# Reading an interface: a nanobody against a bacterial single-stranded DNA-binding protein

Target, single-stranded DNA-binding protein from Carnobacterium: MNFAILTGKVVSEVKVINTDNGTPLCRFTLQVDNRKFNCLVAGMKAYKFMYDIEEDSLITIEGTINDRMQLVVQEYRLDSKPSYFGQIFDYKGRKLPHKKVMW

Starting binder, a nanobody of 121 residues: QVQLQESGGGLVQPGGSLRLSCAASGRLSSDAVMSWFRQAPGKEREFVAVAFGKDGRKFYADSVQGRFTVSRDDAKNTVYLQMNSLKPEDTAVYYCAIKGYYSSSSKRSYWGQGTQVTVSS

Here is the predicted structure of the unmutated complex.
């Protein structure tokens, strides 16, 4: 049976590229403990994935492993994302007024 | 800080046209990705169109291919959606989304508040 479920942190940029045929692909790296997994979202759902998932998000994905040893994502869940919305933190993690500082 | 504001929605007859705008405050990177999504009542938000910044490539959902055109004006920090040959099925709240902005928030996804488009007699 070719099926995997992983929970980990996204440790790469989350962006979509298009093949010559226009197929959207999102490649990203998932850190699970001390291991990194190459992951792929293919097709039109890659566009939604790109906006749902940011670098440093904790996610649970499930899917199959292809011949290039990439996990091809079939389903995903956002478990937590970096806490930027509504709160602003300095470089030491201290909360700042949300209107004054971009970090 | 990036803020997004959609405009241009409204009531239009079938076969009509509308042009949606999404103005971003702040500076967009040359490789920013700007997209339109829509959500009809009782349905999930769905992809409509994407405009890539660096290579100028644009892609569309099958349901709007040939009828909708996405474009961007980097001088005005604005993305547009020209909607032609509108159908009742296009009735939805339309949202813009931006990713790849390189200010201190550059890795985040930003969504607008949405603008209502209603296609009806």
């Amino acid at each position: 049976m070719n099926f995997a479920i992983l929970t980990g942190k996204v440790v790469s940029e989350v962006k979509v590229i298009n093949t010559d045929n226009g197929t959207p692909l999102c490649r990203f790296t998932l850190q699970v403990d001390n291991r990194k997994f190459n992951c792929l979202v293919a097709g039109m759902k890659a566009y939604k994935f790109m906006y749902d998932i940011e670098e440093d998000s904790l996610i649970t994905i499930e899917g199959t492993i292809n011949d290039r040893m990439q996990l091809v994502v079939q389903e995903y869940r956002l478990d937590s994302k970096p806490s930027y919305f509504g709160q602003i933190f300095d470089y030491k993690g201290r909360k700042l007024p949300h209107k004054k500082v971009m970090w | 800080q990036v803020q997004l504001q959609e405009s241009g929605g409204g009531l239009v007859q079938p076969g009509g046209s509308l042009r949606l705008s999404c103005a971003a405050s702040g500076r967009l990177s040359s490789d920013a990705v700007m997209s339109w999504f829509r959500q009809a009542p009782g349905k999930e938000r769905e992809f409509v169109a994407v405009a890539f910044g660096k290579d100028g490539r644009k892609f569309y959902a099958d349901s709007v291919q040939g009828r909708f055109t996405v474009s961007r004006d980097d001088a005005k920090n604005t993305v547009y959606l020209q909607m032609n040959s509108l159908k009742p099925e296009d009735t939805a709240v339309y949202y813009c989304a931006i990713k790849g902005y390189y200010s201190s928030s550059s890795k985040r996804s930003y969504w607008g508040q949405g603008t209502q488009v209603t296609v009806s007699s």

Proteins of this family coat and protect exposed single-stranded DNA. Both chains are numbered sequentially along the sequences shown, so the nanobody positions do not follow an antibody numbering scheme. The structures and the changes in binding described here all come from a model's computations; nothing was measured at the bench.

The site combines two kinds of surface. One is a helix of the target carrying M44, Y47, K48, M50 and Y51, which offers greasy and aromatic side chains. Around it lie loops rich in acid, with E13, E54 and E55, and a strand region with N18 and G22.

In the starting model, the binder's V33 and S35 (CDR1) meet the helix at M50 and Y51. Its F37 and F47 (framework), V50 and F52 (CDR2) cover Y47 and its neighbors, while F59 (CDR2) rests on N18 and G22. CDR3 supplies A97 and K99 against the helix, then K107, R108 and S109 toward the acidic loop.

Each variant below is compared with the parent sequence, meaning the best design so far.

## 1. S35L + S109K

With S35L in CDR1 and S109K in CDR3, the binder is now predicted to bind the target far less readily, so the parent sequence stays. In the parent, the binder's S35 hydrogen-bonds to the target's Y51 and lies against it. S109 hydrogen-bonds through its side chain to the backbone of Y51, and through its own backbone to E54. Neither new side chain is placed with confidence. Leucine cannot replace the serine's hydrogen bond, which may contribute to the loss, but the pair does not show which mutation costs more.

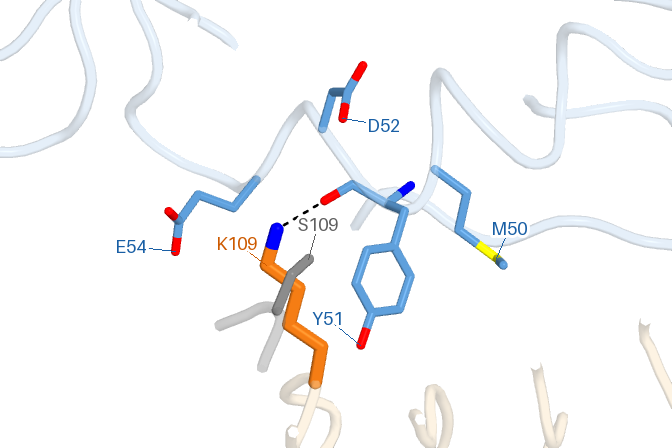
Close-up of S109K on the binder, old side chain gray, new one orange, with target residues M50, Y51, D52 and E54 in blue. Dashes in these pictures mark polar contacts in a single prediction; the discussion ignores those that don't recur across predictions.

## 2. S103N + R108E

The S103N + R108E variant, both mutations in CDR3, is predicted to show weaker binding than the parent sequence, which is kept. The binder's S103 has no steady contact with the target to begin with. R108 rests against the target's E54 and Y84. The model does not settle on a position for either replacement. A likely reason for the drop is charge: R108E puts an acid beside the acidic E54, where repulsion would be expected. S103N came along, so its share is unknown.

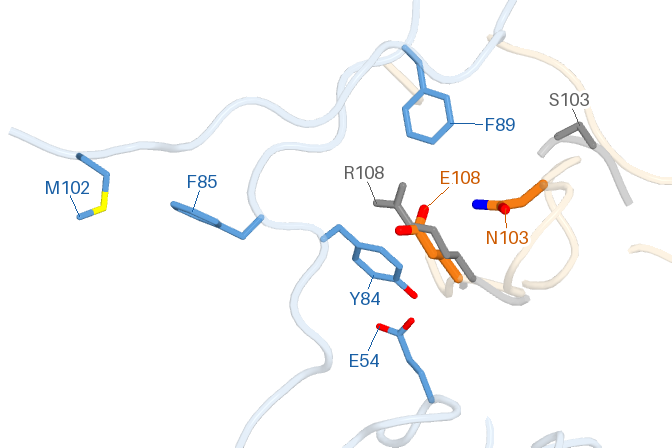
Close-up of S103N and R108E on the binder, with target residues E54, Y84, F85, F89 and M102.

## 3. S106L

S106L in the binder's CDR3 is likely a better binder than the parent sequence, and it becomes the new parent. The old serine makes no steady contact with the target; the leucine lies against E55. The whole pose also shifts, and the neighboring K107 exchanges its contact with the target's E55 for a salt bridge with E13. The larger, greasier side chain probably helps by filling space a serine leaves open, though the shift makes it hard to credit one contact.

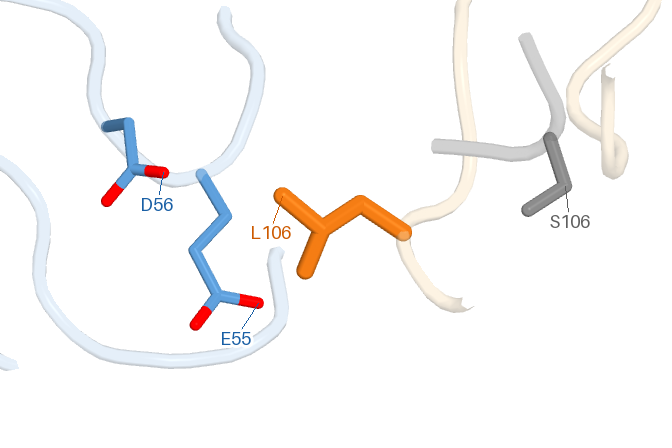
Close-up of S106L, with the old binder laid onto the new pose and target residues E55 and D56 drawn.

## 4. F59T

By the model's reckoning, the F59T variant, changed in CDR2, is a weaker binder than the parent sequence, so F59 remains. The parent's phenylalanine covers the target's N18 and G22. The threonine gives up both and touches Y47 instead. Threonine is much smaller, so the simplest inference is that it covers too little of this surface.

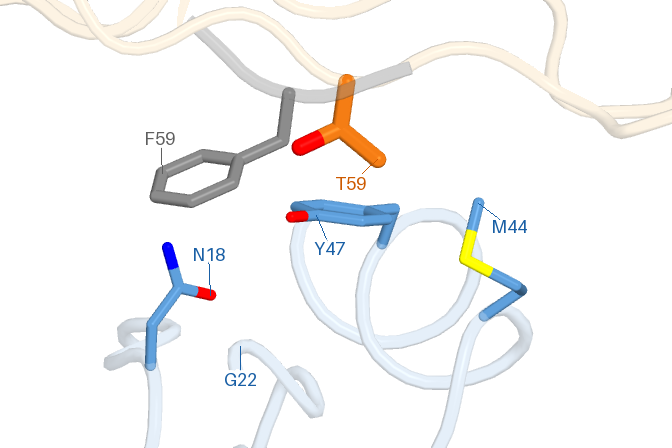
Close-up of F59T on the binder, with target residues N18, G22, M44 and Y47.

## 5. K99M

For K99M in CDR3, the predicted affinity is greatly decreased relative to the parent sequence, which carries on unchanged. In the parent, the side chain of the binder's K99 hydrogen-bonds to the backbone of the target's M50 and I53, and also lies along M50 and Y51. The methionine has no reliable modelled position. It is long and flexible like lysine but has no charge and cannot form comparable hydrogen bonds, which probably matters here.

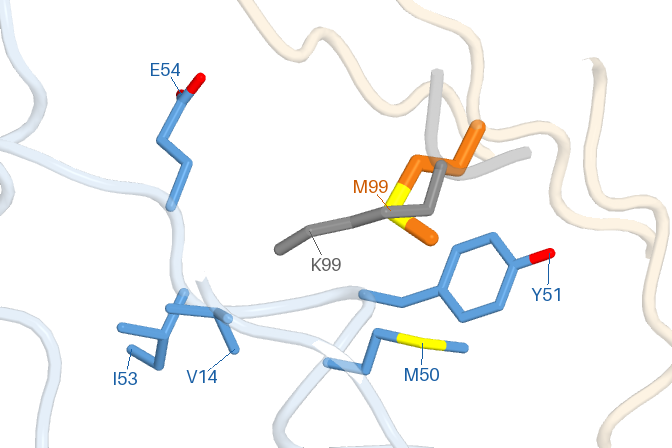
Close-up of K99M on the binder, with target residues V14, M50, Y51, I53 and E54.

## 6. F59Q + K107W

For F59Q (CDR2) with K107W (CDR3), predicted affinity for the target is higher than the parent's, and both mutations are carried forward. The new Q59 hydrogen-bonds to the target's N18 and Y47 and to the backbone of G22, while touching P24, M44 and Y47. W107 trades the lysine's salt bridge with E13 for contact with E13 and K15 and a hydrogen bond to the backbone of V14. The binder's Y101 now also reaches E13, and R57 reaches N18. In exchange, F37 leaves Y47 and L106 leaves E55. Glutamine's polarity plausibly suits N18, but the two mutations were never separated.

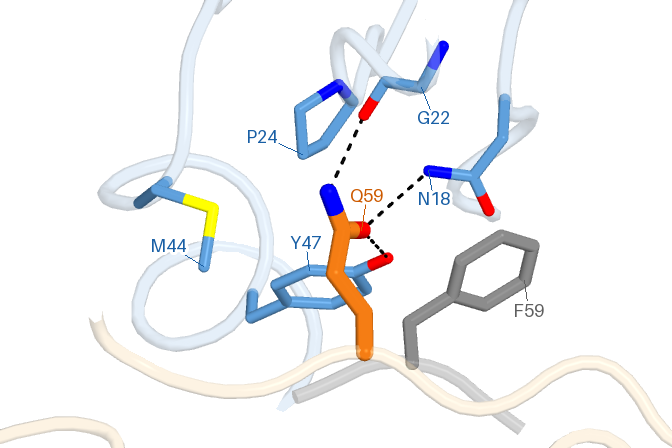
Close-up of F59Q on the binder, with target residues N18, G22, P24, M44 and Y47.

## 7. K99Y

With K99Y in CDR3, the binder is now expected to bind the target far less readily, and K99 stays. The lysine still holds the backbone of the target's M50 and I53 and lies on M50 and Y51. The tyrosine cannot be placed with confidence. It can hydrogen-bond, so that ability alone seems insufficient; what tyrosine and methionine both lack is lysine's positive charge on a long, flexible chain.

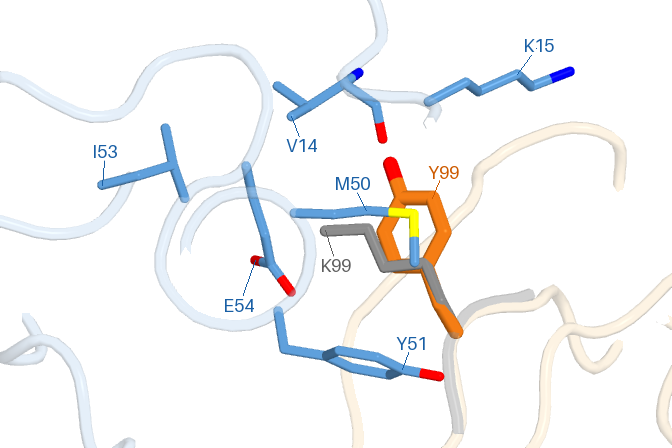
Close-up of K99Y, with the variant laid onto the parent's pose and target residues V14, K15, M50, Y51, I53 and E54 drawn.

## 8. A97V

The A97V variant, altered in CDR3, is predicted to show much weaker binding than the parent sequence, so the alanine is kept. The binder's A97 sits directly against the target's Y51. The valine's position is not confidently modelled, so its contacts cannot be read. The added bulk may crowd a close fit against the tyrosine.

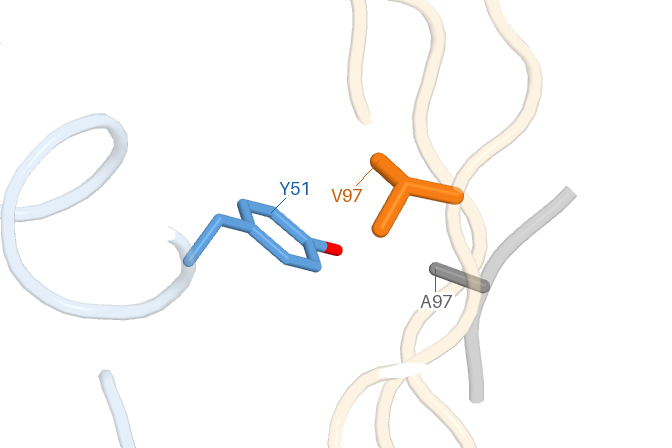
Close-up of A97V on the binder, with target residue Y51.

## 9. S35I

S35I in CDR1 is likely a far poorer binder than the parent sequence, which is retained. This variant tests position 35 alone. The serine's hydrogen bond to the target's Y51 disappears, and the isoleucine only grazes M50. Nearby, the binder's V33 loses its backbone hydrogen bond to Y51, K99 loses its contact with Y51, and Q59 loses its hydrogen bond to N18. A small polar side chain seems to suit this spot better than a bulky greasy one.

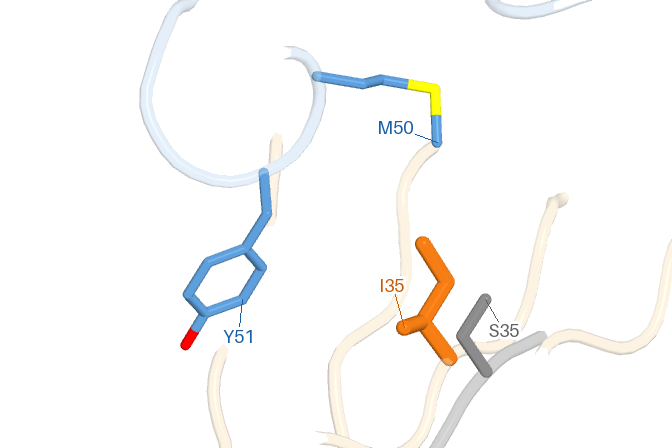
Close-up of S35I on the binder, with target residues M50 and Y51.

## 10. I98P + Y101F

By the model's reckoning, the I98P + Y101F variant, with both mutations in CDR3, is a much weaker binder than the parent sequence, which stays in place. The binder's I98 makes only slight contact with the target's Y51, whereas Y101 hydrogen-bonds to E13 and K15 and lies on E13. Neither replacement has a dependable position. Phenylalanine lacks the hydroxyl needed for those hydrogen bonds, but proline can also disturb a loop's backbone, so the blame cannot be divided.

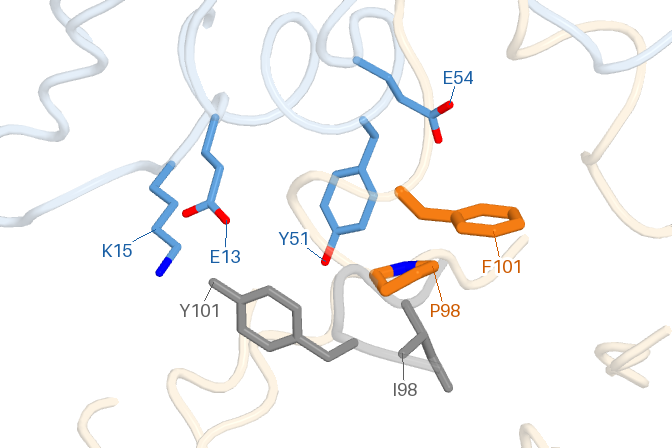
Close-up of I98P and Y101F, with the variant laid onto the parent's pose and target residues E13, K15, Y51 and E54 drawn.

## 11. F52Y + Y101G

For F52Y (CDR2) with Y101G (CDR3), the predicted affinity is greatly decreased relative to the parent sequence, so neither mutation is kept. Y52 still lies on the target's Y47 and adds hydrogen bonds to N18 and Y47. G101, without a side chain, loses every steady contact with E13 and K15. The binder's W107 also comes away from E13 and V14, and V33 from M50. The losses cluster around the glycine, which makes it the likelier culprit, though this pair alone cannot prove it.

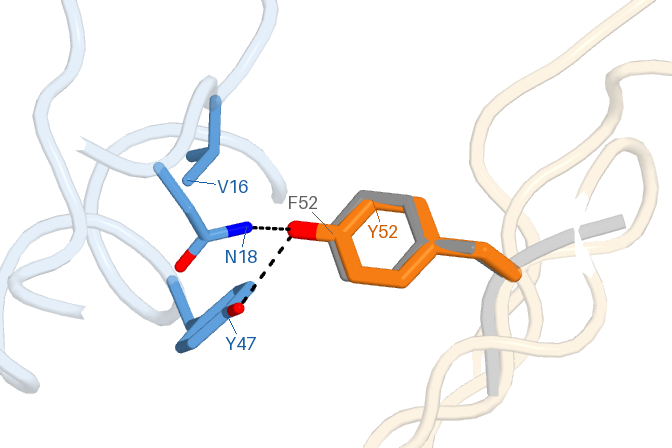
Close-up of F52Y, with the old binder laid onto the new pose and target residues V16, N18 and Y47 drawn.

## 12. Y101F + R108S

For Y101F with R108S, both in CDR3, predicted affinity for the target is far lower than the parent's, and the parent is unchanged. Y101 holds the target's E13 and K15. R108 now forms a salt bridge with E54 and a hydrogen bond to Y84. The model gives no trustworthy position for either new side chain. Serine carries no charge to pair with E54, and phenylalanine has no hydroxyl; either loss could matter.

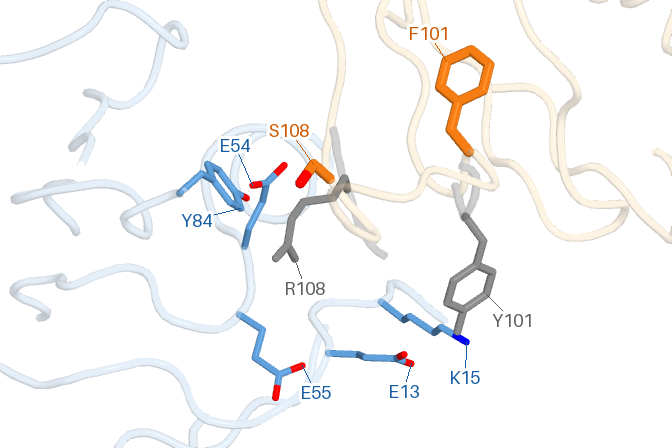
Close-up of Y101F and R108S, with the variant laid onto the parent's pose and target residues E13, K15, E54, E55 and Y84 drawn.

## 13. K99W

With K99W in CDR3, the binder is now predicted to bind the target far less readily, and the lysine remains. Its side-chain hydrogen bonds to the backbone of the target's M50 and I53 are again at stake, and the tryptophan has no confident placement. Like methionine and tyrosine, tryptophan lacks the positive charge, so a large aromatic surface does not appear to compensate.

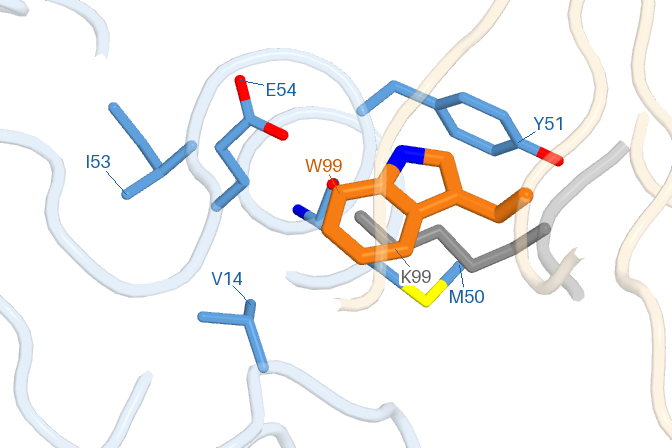
Close-up of K99W on the binder, with target residues V14, M50, Y51, I53 and E54.

## 14. A97W

The A97W variant, in CDR3, is predicted to show weaker binding than the parent sequence, which is kept. The tryptophan touches both M50 and Y51 of the target, more than the alanine does, and the pose shifts. The binder's D31 gains a salt bridge with K15, but V33 loses its backbone hydrogen bond to Y51, F37 leaves K48 and F47 leaves M44. Bulk may again be the problem, yet the contacts do not explain why the smaller valine is predicted to fare worse still.

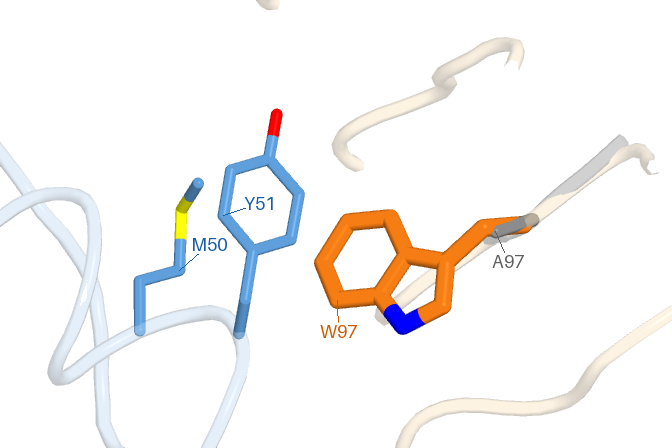
Close-up of A97W, with the old binder laid onto the new pose and target residues M50 and Y51 drawn.

## 15. F52Y

F52Y in CDR2 is likely on par with the parent sequence, and the parent's phenylalanine is retained. Y52 keeps its contact with the target's Y47 and gains hydrogen bonds to N18 and Y47, while the binder's Q59 loses contact with M44. The gain and loss may roughly cancel. Since F52Y alone is close to neutral, the large predicted drop seen with F52Y + Y101G points to the glycine, or to the combination.

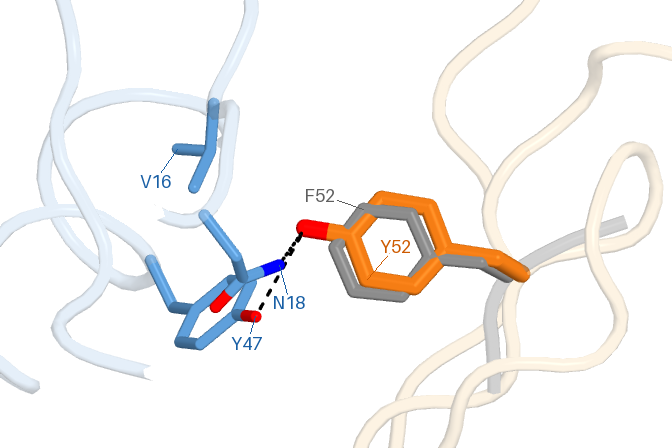
Close-up of F52Y on the binder, with target residues V16, N18 and Y47.

## 16. V50F + Y101E

By the model's reckoning, the V50F (CDR2) + Y101E (CDR3) variant is a much weaker binder than the parent sequence, which continues. The binder's V50 lies against the target's Y47, and Y101 against E13. Neither new side chain is confidently located. Glutamate beside E13 would set like charges together, a plausible source of trouble, but the effect of V50F is not isolated.

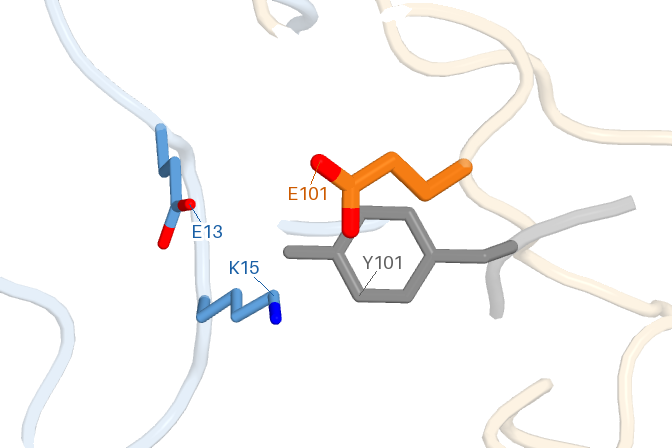
Close-up of Y101E on the binder, with target residues E13 and K15.

## 17. V33I + R57Y

For V33I (CDR1) with R57Y (CDR2), the predicted affinity is increased relative to the parent sequence, and both mutations are adopted. I33 keeps the valine's contact with the target's M50 and its backbone hydrogen bond to Y51. Y57 still touches N18, as the arginine did. Elsewhere, the binder's S109 gains a hydrogen bond to E54 and Q59 loses one to N18. These small changes do not clearly explain the gain, and the two mutations cannot be ranked.

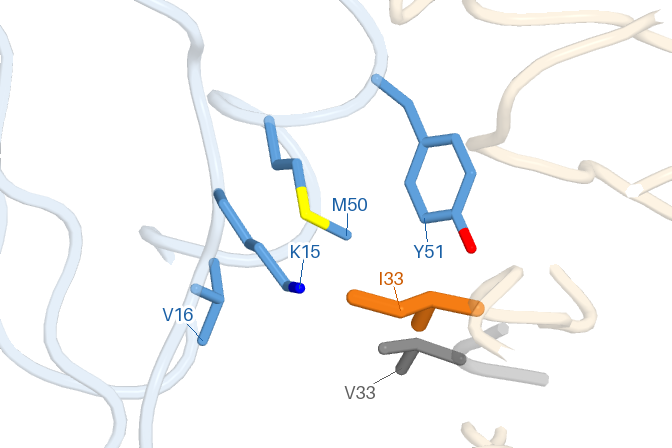
Close-up of V33I on the binder, with target residues K15, V16, M50 and Y51.

## The final design

The best design overall is this last variant, which carries V33I, R57Y, F59Q, S106L and K107W and is predicted to bind far better than the start: QVQLQESGGGLVQPGGSLRLSCAASGRLSSDAIMSWFRQAPGKEREFVAVAFGKDGYKQYADSVQGRFTVSRDDAKNTVYLQMNSLKPEDTAVYYCAIKGYYSSSLWRSYWGQGTQVTVSS

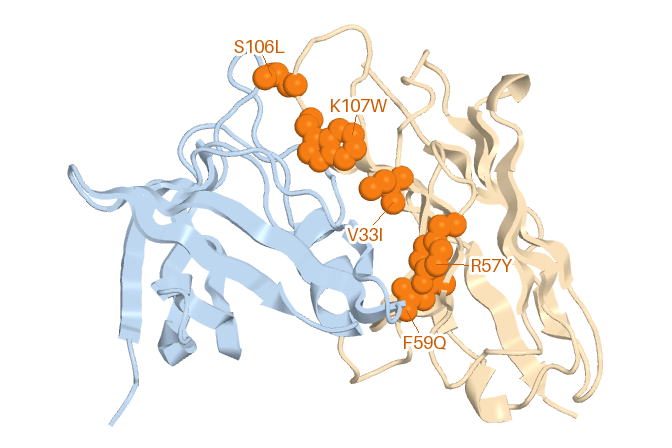
The whole final complex, target pale blue and binder pale orange, with the side chains that differ from the start shown as orange spheres.

## What this target wants from a binder

The predictions favor a binder that meets the helix around M50 and Y51 with small, precise side chains. Position 35 favors serine, which hydrogen-bonds to Y51; isoleucine alone is predicted to be costly there. Position 97 favors alanine, as both larger residues tried are predicted to be worse. Position 99 favors lysine most clearly of all: methionine, tyrosine and tryptophan each bring a large predicted loss.

Around Y47, aromatic residues serve well, and position 52 accepts phenylalanine or tyrosine about equally. Near N18 and G22, position 59 does poorly with threonine; glutamine looks promising, although it was tested only alongside K107W.

Facing the acidic loops, the predictions favor keeping tyrosine at 101 and arginine at 108, and avoiding new acids beside E13 and E54. The evidence at both positions comes from paired mutations, so it is suggestive only. Leucine at 106 is predicted to help on its own. Tryptophan at 107, isoleucine at 33 and tyrosine at 57 belong to successful pairs, and their separate contributions remain open.